# Reading a nanobody interface on a bacterial Dabb family protein

The starting design is a nanobody whose three binding loops, CDR1, CDR2 and CDR3, rest on a mostly helical face of a bacterial Dabb family protein.

Target sequence: MIQHVVVWKFKEGTEDLQNQFVEGLKGLVGQIDGIRSLHVGRNENPNETYDVSLVMEFDNMEDLSSYANDPRHLAVAKIAKENAEVRACVDFTI

Starting nanobody: EVQLVESGGGLVQPGGSLRLSCAASGFVFEIYSMGWFRQAPGQEREFVALIAAITGRTDYSDSARGRFTISRDNAKNTVYLQMNSLKPEDTGVYFCAAALLRASRRAEEYKYWGQGTQVTVSS

A model of the two together, with the target as the first chain:
Amino acid sequence: MIQHVVVWKFKEGTEDLQNQFVEGLKGLVGQIDGIRSLHVGRNENPNETYDVSLVMEFDNMEDLSSYANDPRHLAVAKIAKENAEVRACVDFTI
Amino acid sequence: EVQLVESGGGLVQPGGSLRLSCAASGFVFEIYSMGWFRQAPGQEREFVALIAAITGRTDYSDSARGRFTISRDNAKNTVYLQMNSLKPEDTGVYFCAAALLRASRRAEEYKYWGQGTQVTVSS
Repeated sequence: MIQHVVVWKFKEGTEDLQNQFVEGLKGLVGQIDGIRSLHVGRNENPNETYDVSLVMEFDNMEDLSSYANDPRHLAVAKIAKENAEVRACVDFTI
Repeated sequence: EVQLVESGGGLVQPGGSLRLSCAASGFVFEIYSMGWFRQAPGQEREFVALIAAITGRTDYSDSARGRFTISRDNAKNTVYLQMNSLKPEDTGVYFCAAALLRASRRAEEYKYWGQGTQVTVSS
């Protein structure tokens, strides 16, 4: 099992885009094969500075790579690519 | 605030053509599948055409296939319906609708709806 964990910090004033990004990621479930689970949301803690976090699960790195290259994921990811200042990602085995 | 605004309806003779437009705002247009539905007086809203997000794949009702063409322009946040060879049975209010990612013929799958534009086909 591969855990795919991502955290983003978005530009100021992008709350609507952050919401659409979160909903877009949720919408990929059942569209892209290989997603075993997906949890994504906006930061609830006002004392933290990062805005959105994603936790996904895949059977293996091949399924993660297939997801990462899927045009539907790429279109949703573009929201963050254009509006996030920081992205940090760790992929690990459990 | 999400808005879908249809335009281009009107009165046309049988055999004529119309081009409907639907301008979208308030959401990231390129990740939404878009559909056209129509409703005649006293009838349920029926599917006319869809265009999928990302792939641009299209689908049509049996009555629209071969006569109508759906298209989208992501740079203008607009979806179009070119209607050719119009018949009196095409008369109704035409609605633009949007659904996140997944394209569907079923109206209940669409989250956002426009107010509609009237199309009347009569001799």

Residues are numbered sequentially along each chain, without an antibody scheme. In CDR1, Val28 lies against target Gln20 and Ile79, Glu30 forms a salt bridge with target Lys78, and Ile31 meets target Ala75. Ile54 of CDR2 covers target Pro71, Arg72 and Ala75, while Leu100, Leu101 and Arg102 of CDR3 follow the target from Glu23 to Gln31.

Every structure and binding effect here comes from computation rather than measurement. Each step mutates the incumbent, the best design so far, and is judged against it.

## Step 1: Ile31 to Pro

Is complex formation favoured or disfavoured by mutating Ile31 to Pro?

Prediction: Strongly disfavoured. Isoleucine rests on target Ala75, whereas the variant has no reliable placement. Proline offers less reach and restricts the backbone, so it may both lose that contact and distort CDR1.

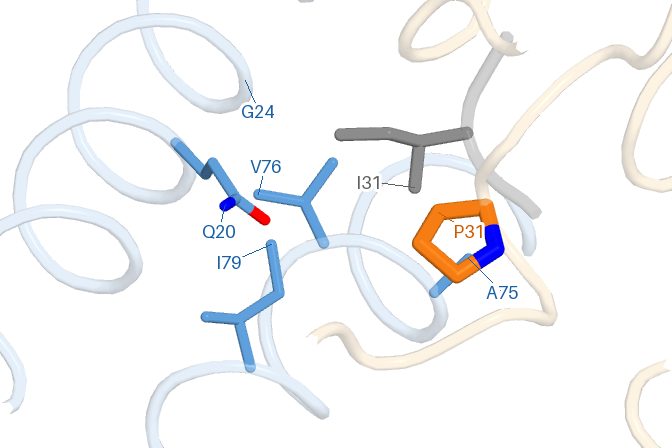
Ile31 to Pro near target Ala75, Val76 and Ile79, with the old side chain gray, the new one orange and target residues blue. In every panel, a dashed line is a polar contact in that particular model; the text goes by what most predictions agree on, which may be fewer bonds.

## Step 2: Leu100 to His

If the Leu100 to His variant were built, would it bind better than the incumbent?

Prediction: Probably not; it would fall far short. Leucine lies across target Glu23 and Gly24, and histidine yields no convincing complex. Glycine leaves the helix surface exposed, which plausibly suits an aliphatic side chain better than a polar ring.

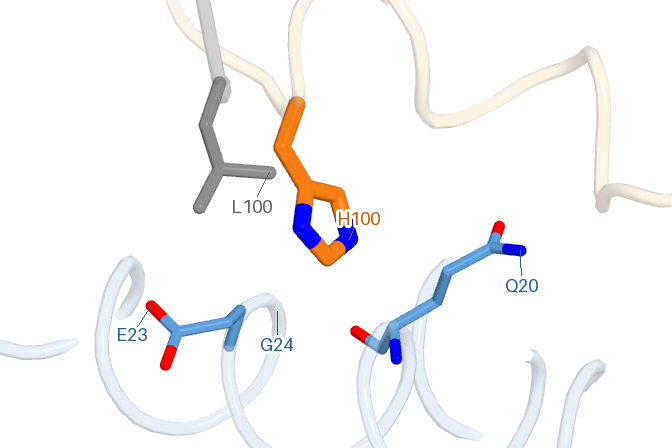
Leu100 to His beside target Gln20, Glu23 and Gly24.

## Step 3: Leu101 to Val

Is binding impaired by changing Leu101 to Val?

Prediction: Yes, severely. Leucine reaches target Gly27 and Leu28; with valine, the docking becomes uncertain. Both are hydrophobic, so the shorter reach or different branching is the likely problem.

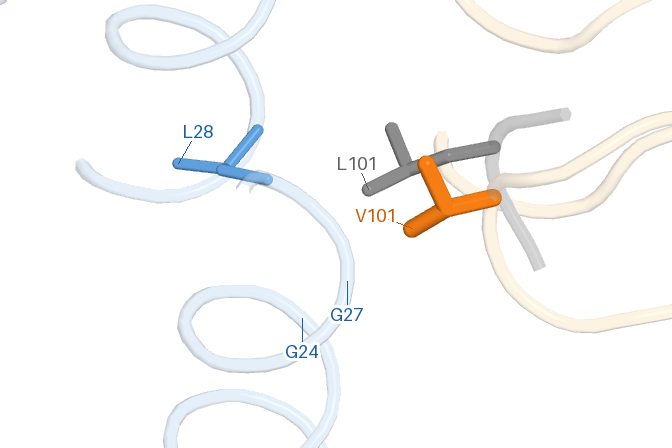
Leu101 to Val beside target Gly24, Gly27 and Leu28.

## Step 4: Val28 to His

Does Val28 to His favour or disfavour the complex?

Prediction: It heavily disfavours it. Valine nestles against target Gln20 and Ile79 while its backbone hydrogen-bonds to Gln20. The variant lacks a clear binding mode, perhaps because the larger ring crowds this spot and displaces the backbone.

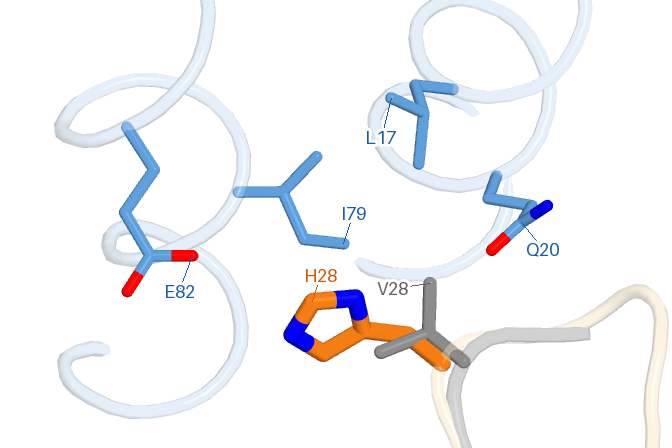
Val28 to His among target Leu17, Gln20, Ile79 and Glu82.

## Step 5: Gly26 to Asp

Would a Gly26 to Asp variant beat the incumbent at binding?

Prediction: Probably not; it would fall short. This CDR1 glycine only grazes target Gln20, and the variant cannot be placed reliably, so contacts explain little. The loop may need glycine's backbone freedom.

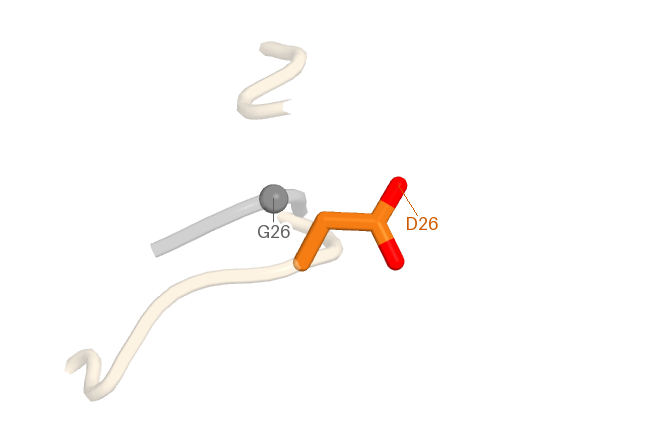
Gly26 to Asp, with no target residue close enough to draw.

## Step 6: Phe27 to Thr

Does binding suffer on mutating Phe27 to Thr?

Prediction: Yes, greatly. Phenylalanine hardly meets target Gln20, yet threonine leaves the complex poorly defined. A large hydrophobic residue here often supports CDR1 from within, a job threonine may be too small and polar to do.

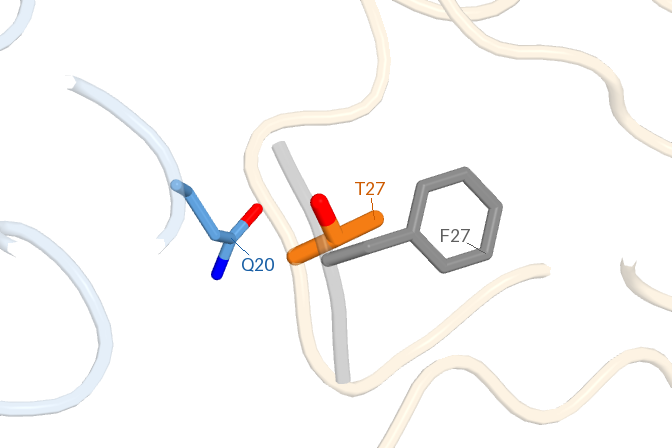
Phe27 to Thr near target Gln20, with the variant laid onto the incumbent's pose.

## Step 7: Gly26 to Pro

Is association with the target favoured or disfavoured by Gly26 to Pro?

Prediction: Sharply disfavoured. Glycine's light touch on target Gln20 gives way to an uncertain arrangement. Like aspartate, proline narrows the backbone's options, which supports the idea that flexibility matters here. The starting design remains the incumbent.

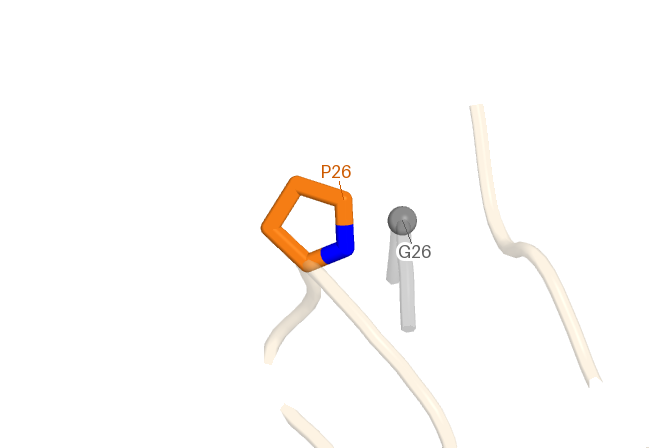
Gly26 to Pro, with no target residue within drawing range.

## Step 8: Ile54 to Val

Assuming the Ile54 to Val variant were made, would it outbind the incumbent?

Prediction: Most likely, yes. Valine keeps the contacts with target Pro71 and Arg72 and gives up the one with Ala75. Being one carbon smaller may let CDR2 settle more comfortably against the helix. Val54 is carried forward.

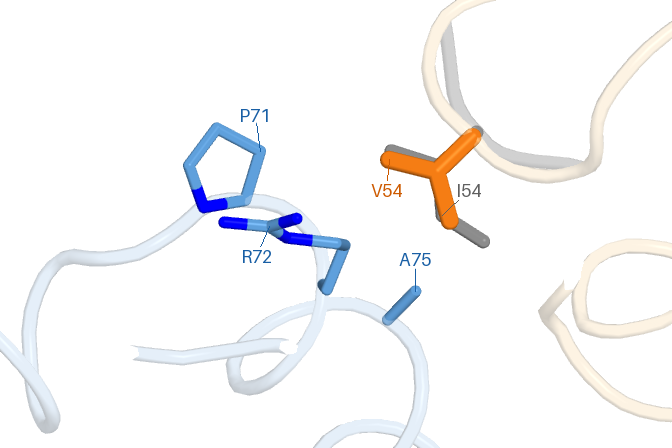
Ile54 to Val against target Pro71, Arg72 and Ala75.

## Step 9: Glu30 to Ile, Ala53 to Pro, Arg57 to Ser, Arg102 to Leu

Is binding impaired by combining Glu30 to Ile, Ala53 to Pro, Arg57 to Ser and Arg102 to Leu?

Prediction: Yes, badly. In the incumbent, Glu30 pairs with target Lys78, Arg102 brushes target Gln31, and Ala53 and Arg57 make no lasting contact. The variant finds no dependable fit. Losing the salt bridge or stiffening CDR2 could be responsible, but no mutation can be singled out, and all are dropped.

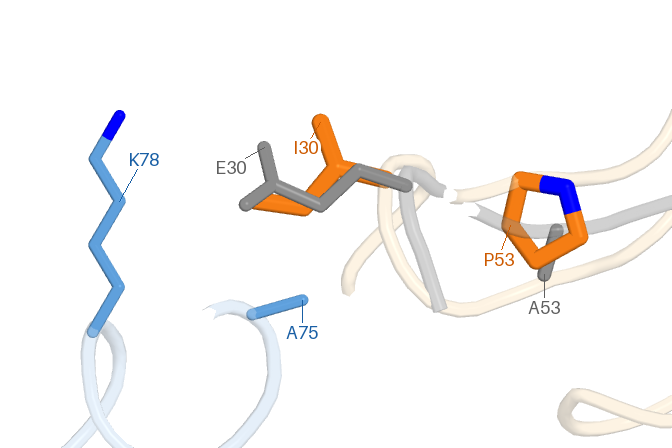
Glu30 to Ile and Ala53 to Pro, with target Ala75 and Lys78.

## Step 10: Thr55 to Asp

Is complex formation helped or hindered by Thr55 to Asp?

Prediction: Helped. Neither residue steadily touches the target, so contacts do not explain the gain. One possibility is longer-range attraction between a more negative CDR2 and target Arg72. Asp55 joins Val54 in the incumbent.

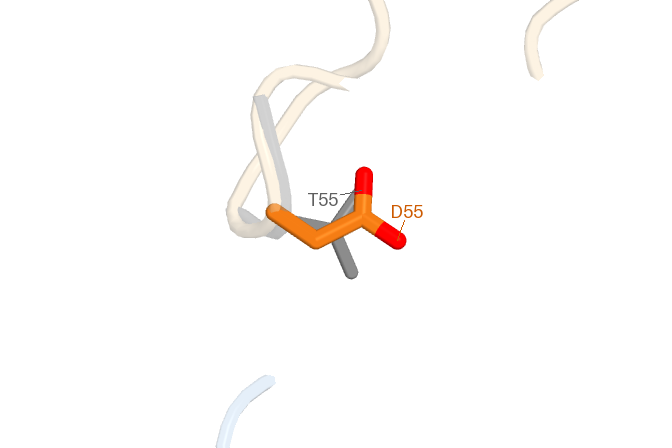
Thr55 to Asp, with no target residue near enough to show.

## Step 11: Leu100 to His

Built on the updated incumbent, would Leu100 to His give a better binder?

Prediction: Probably not; it would trail far behind. Leucine still covers target Glu23 and Gly24, and histidine again leaves the docking unresolved. The CDR2 changes apparently do nothing to relax this preference in CDR3.

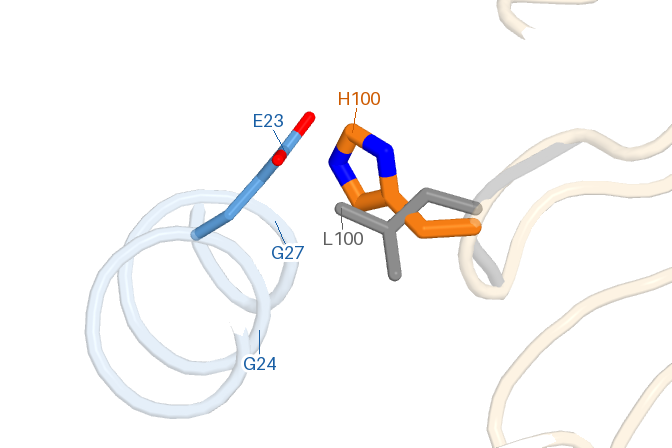
Leu100 to His beside target Glu23, Gly24 and Gly27.

## Step 12: Ile31 to Val, Val54 to Ala, Leu100 to Phe, Arg102 to Asn

Do Ile31 to Val, Val54 to Ala, Leu100 to Phe and Arg102 to Asn together weaken binding?

Prediction: Yes, drastically. All four original residues touch the target: Ile31 at Ala75 and Val76, Val54 at Pro71 and Arg72, Leu100 at Glu23 and Gly24, and Arg102 at Gln31. No trustworthy complex emerges afterwards. Shrinking three side chains while enlarging another may spoil the fit, though their separate effects are unknown.

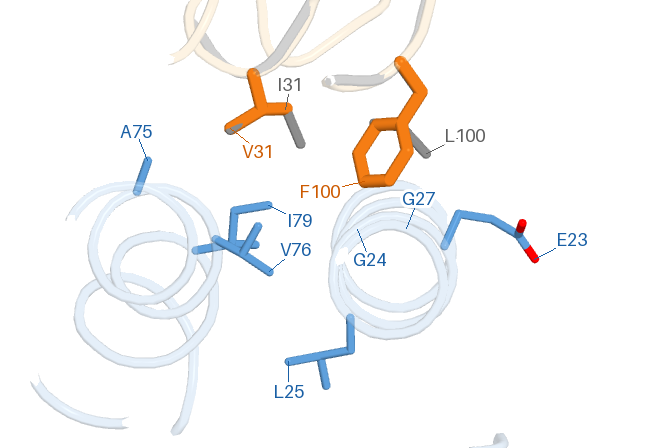
Leu100 to Phe and Ile31 to Val, laid onto the incumbent's pose near target Glu23, Gly24, Ala75 and Val76.

## Step 13: Val54 to Ile

Is the complex favoured or disfavoured by returning Val54 to Ile?

Prediction: Disfavoured. Isoleucine keeps target Pro71 and regains Ala75, but loses Arg72. This agrees with step 8 and suggests that the smaller side chain seats better, so Val54 stays.

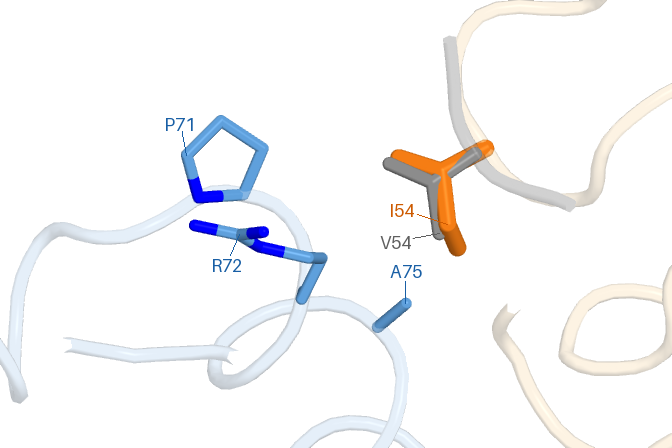
Val54 to Ile against target Pro71, Arg72 and Ala75.

## Step 14: Phe27 to Leu

Would a nanobody carrying Phe27 to Leu surpass the incumbent at binding?

Prediction: Probably not; they would be about even. Both residues merely skim target Gln20. Leucine's tolerance, set beside the result for threonine, suggests that the loop needs hydrophobic bulk but no aromatic ring. The incumbent keeps Phe27.

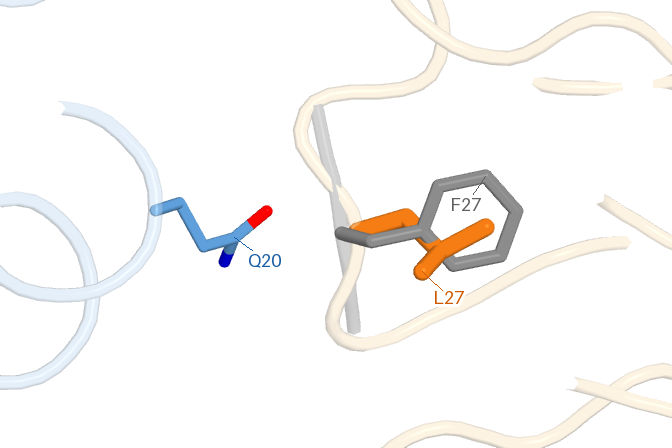
Phe27 to Leu near target Gln20.

## Step 15: Val54 to Arg

Is binding harmed by mutating Val54 to Arg?

Prediction: Yes, severely. Valine sits against target Pro71 and Arg72, while the arginine variant has no well-defined position. Its long, positive side chain probably crowds the site and may repel target Arg72.

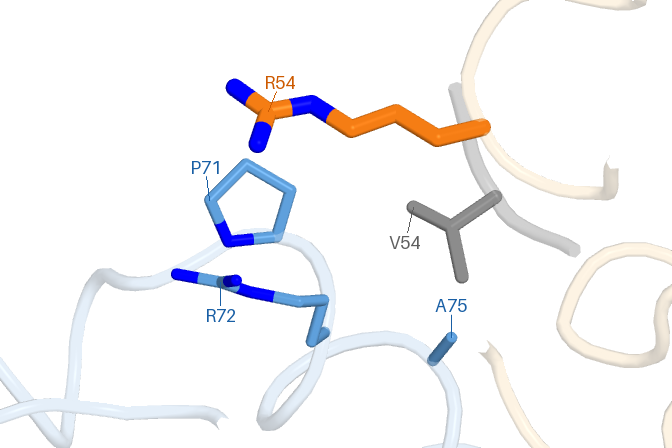
Val54 to Arg facing target Pro71, Arg72 and Ala75.

## Step 16: Phe27 to Leu, Gly56 to Asp, Arg57 to Ala, Arg102 to Lys

Is complex formation favoured or disfavoured by Phe27 to Leu, Gly56 to Asp, Arg57 to Ala and Arg102 to Lys together?

Prediction: Favoured. The contacts do not show why: position 27 still grazes target Gln20, positions 56 and 57 have no steady partner before or after, and Lys102 touches target Gln31 more lightly than arginine does. A more negative CDR2 would echo step 10, but no single mutation can take the credit. All four are kept.

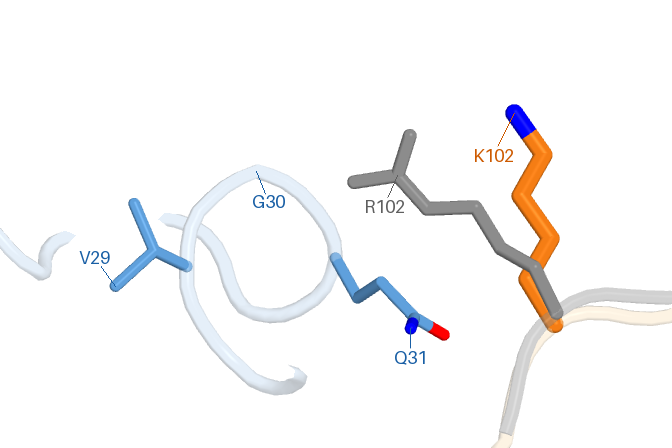
Arg102 to Lys near target Val29, Gly30 and Gln31.

## The resulting design

The best design overall comes from step 16: EVQLVESGGGLVQPGGSLRLSCAASGLVFEIYSMGWFRQAPGQEREFVALIAAVDDATDYSDSARGRFTISRDNAKNTVYLQMNSLKPEDTGVYFCAAALLKASRRAEEYKYWGQGTQVTVSS

It carries Leu27, Val54, Asp55, Asp56, Ala57 and Lys102, and is predicted to bind far better than the start, with moderate confidence in the modelled interface. In that model, the backbone of binder Gly26 also hydrogen-bonds to target Gln20.

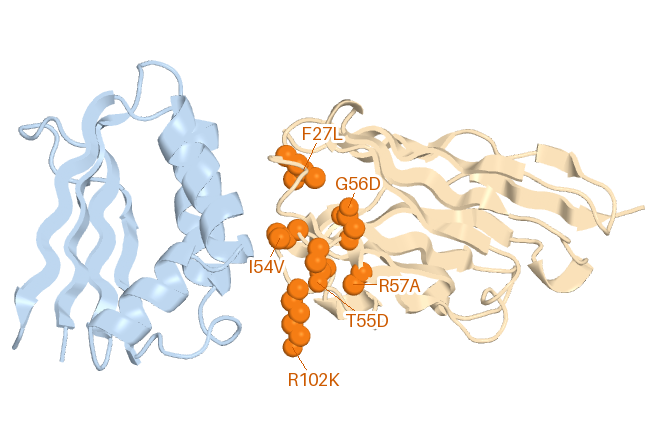
The whole final complex, with the target pale blue, the binder pale orange and side chains that differ from the start as orange spheres.

## What this target wants from a binder

The predictions favour well-sized aliphatic side chains against the target's helices: Val28 on Gln20 and Ile79, Ile31 on Ala75 and Val76, Val54 on Pro71 and Arg72, Leu100 on Glu23 and Gly24, and Leu101 on Gly27, Leu28 and Val76. Backbone hydrogen bonds to target Gln20 and the salt bridge from Glu30 to target Lys78 complete the interface, although that bridge is never tested alone.

Around this core, they favour glycine at binder position 26, a bulky hydrophobic residue at 27 and, more tentatively, a more negative stretch at 55 to 57. They argue against proline at 26 or 31, aspartate at 26, threonine at 27, histidine at 28 or 100, shortening Leu101 to valine, and enlarging Val54 to isoleucine or especially arginine.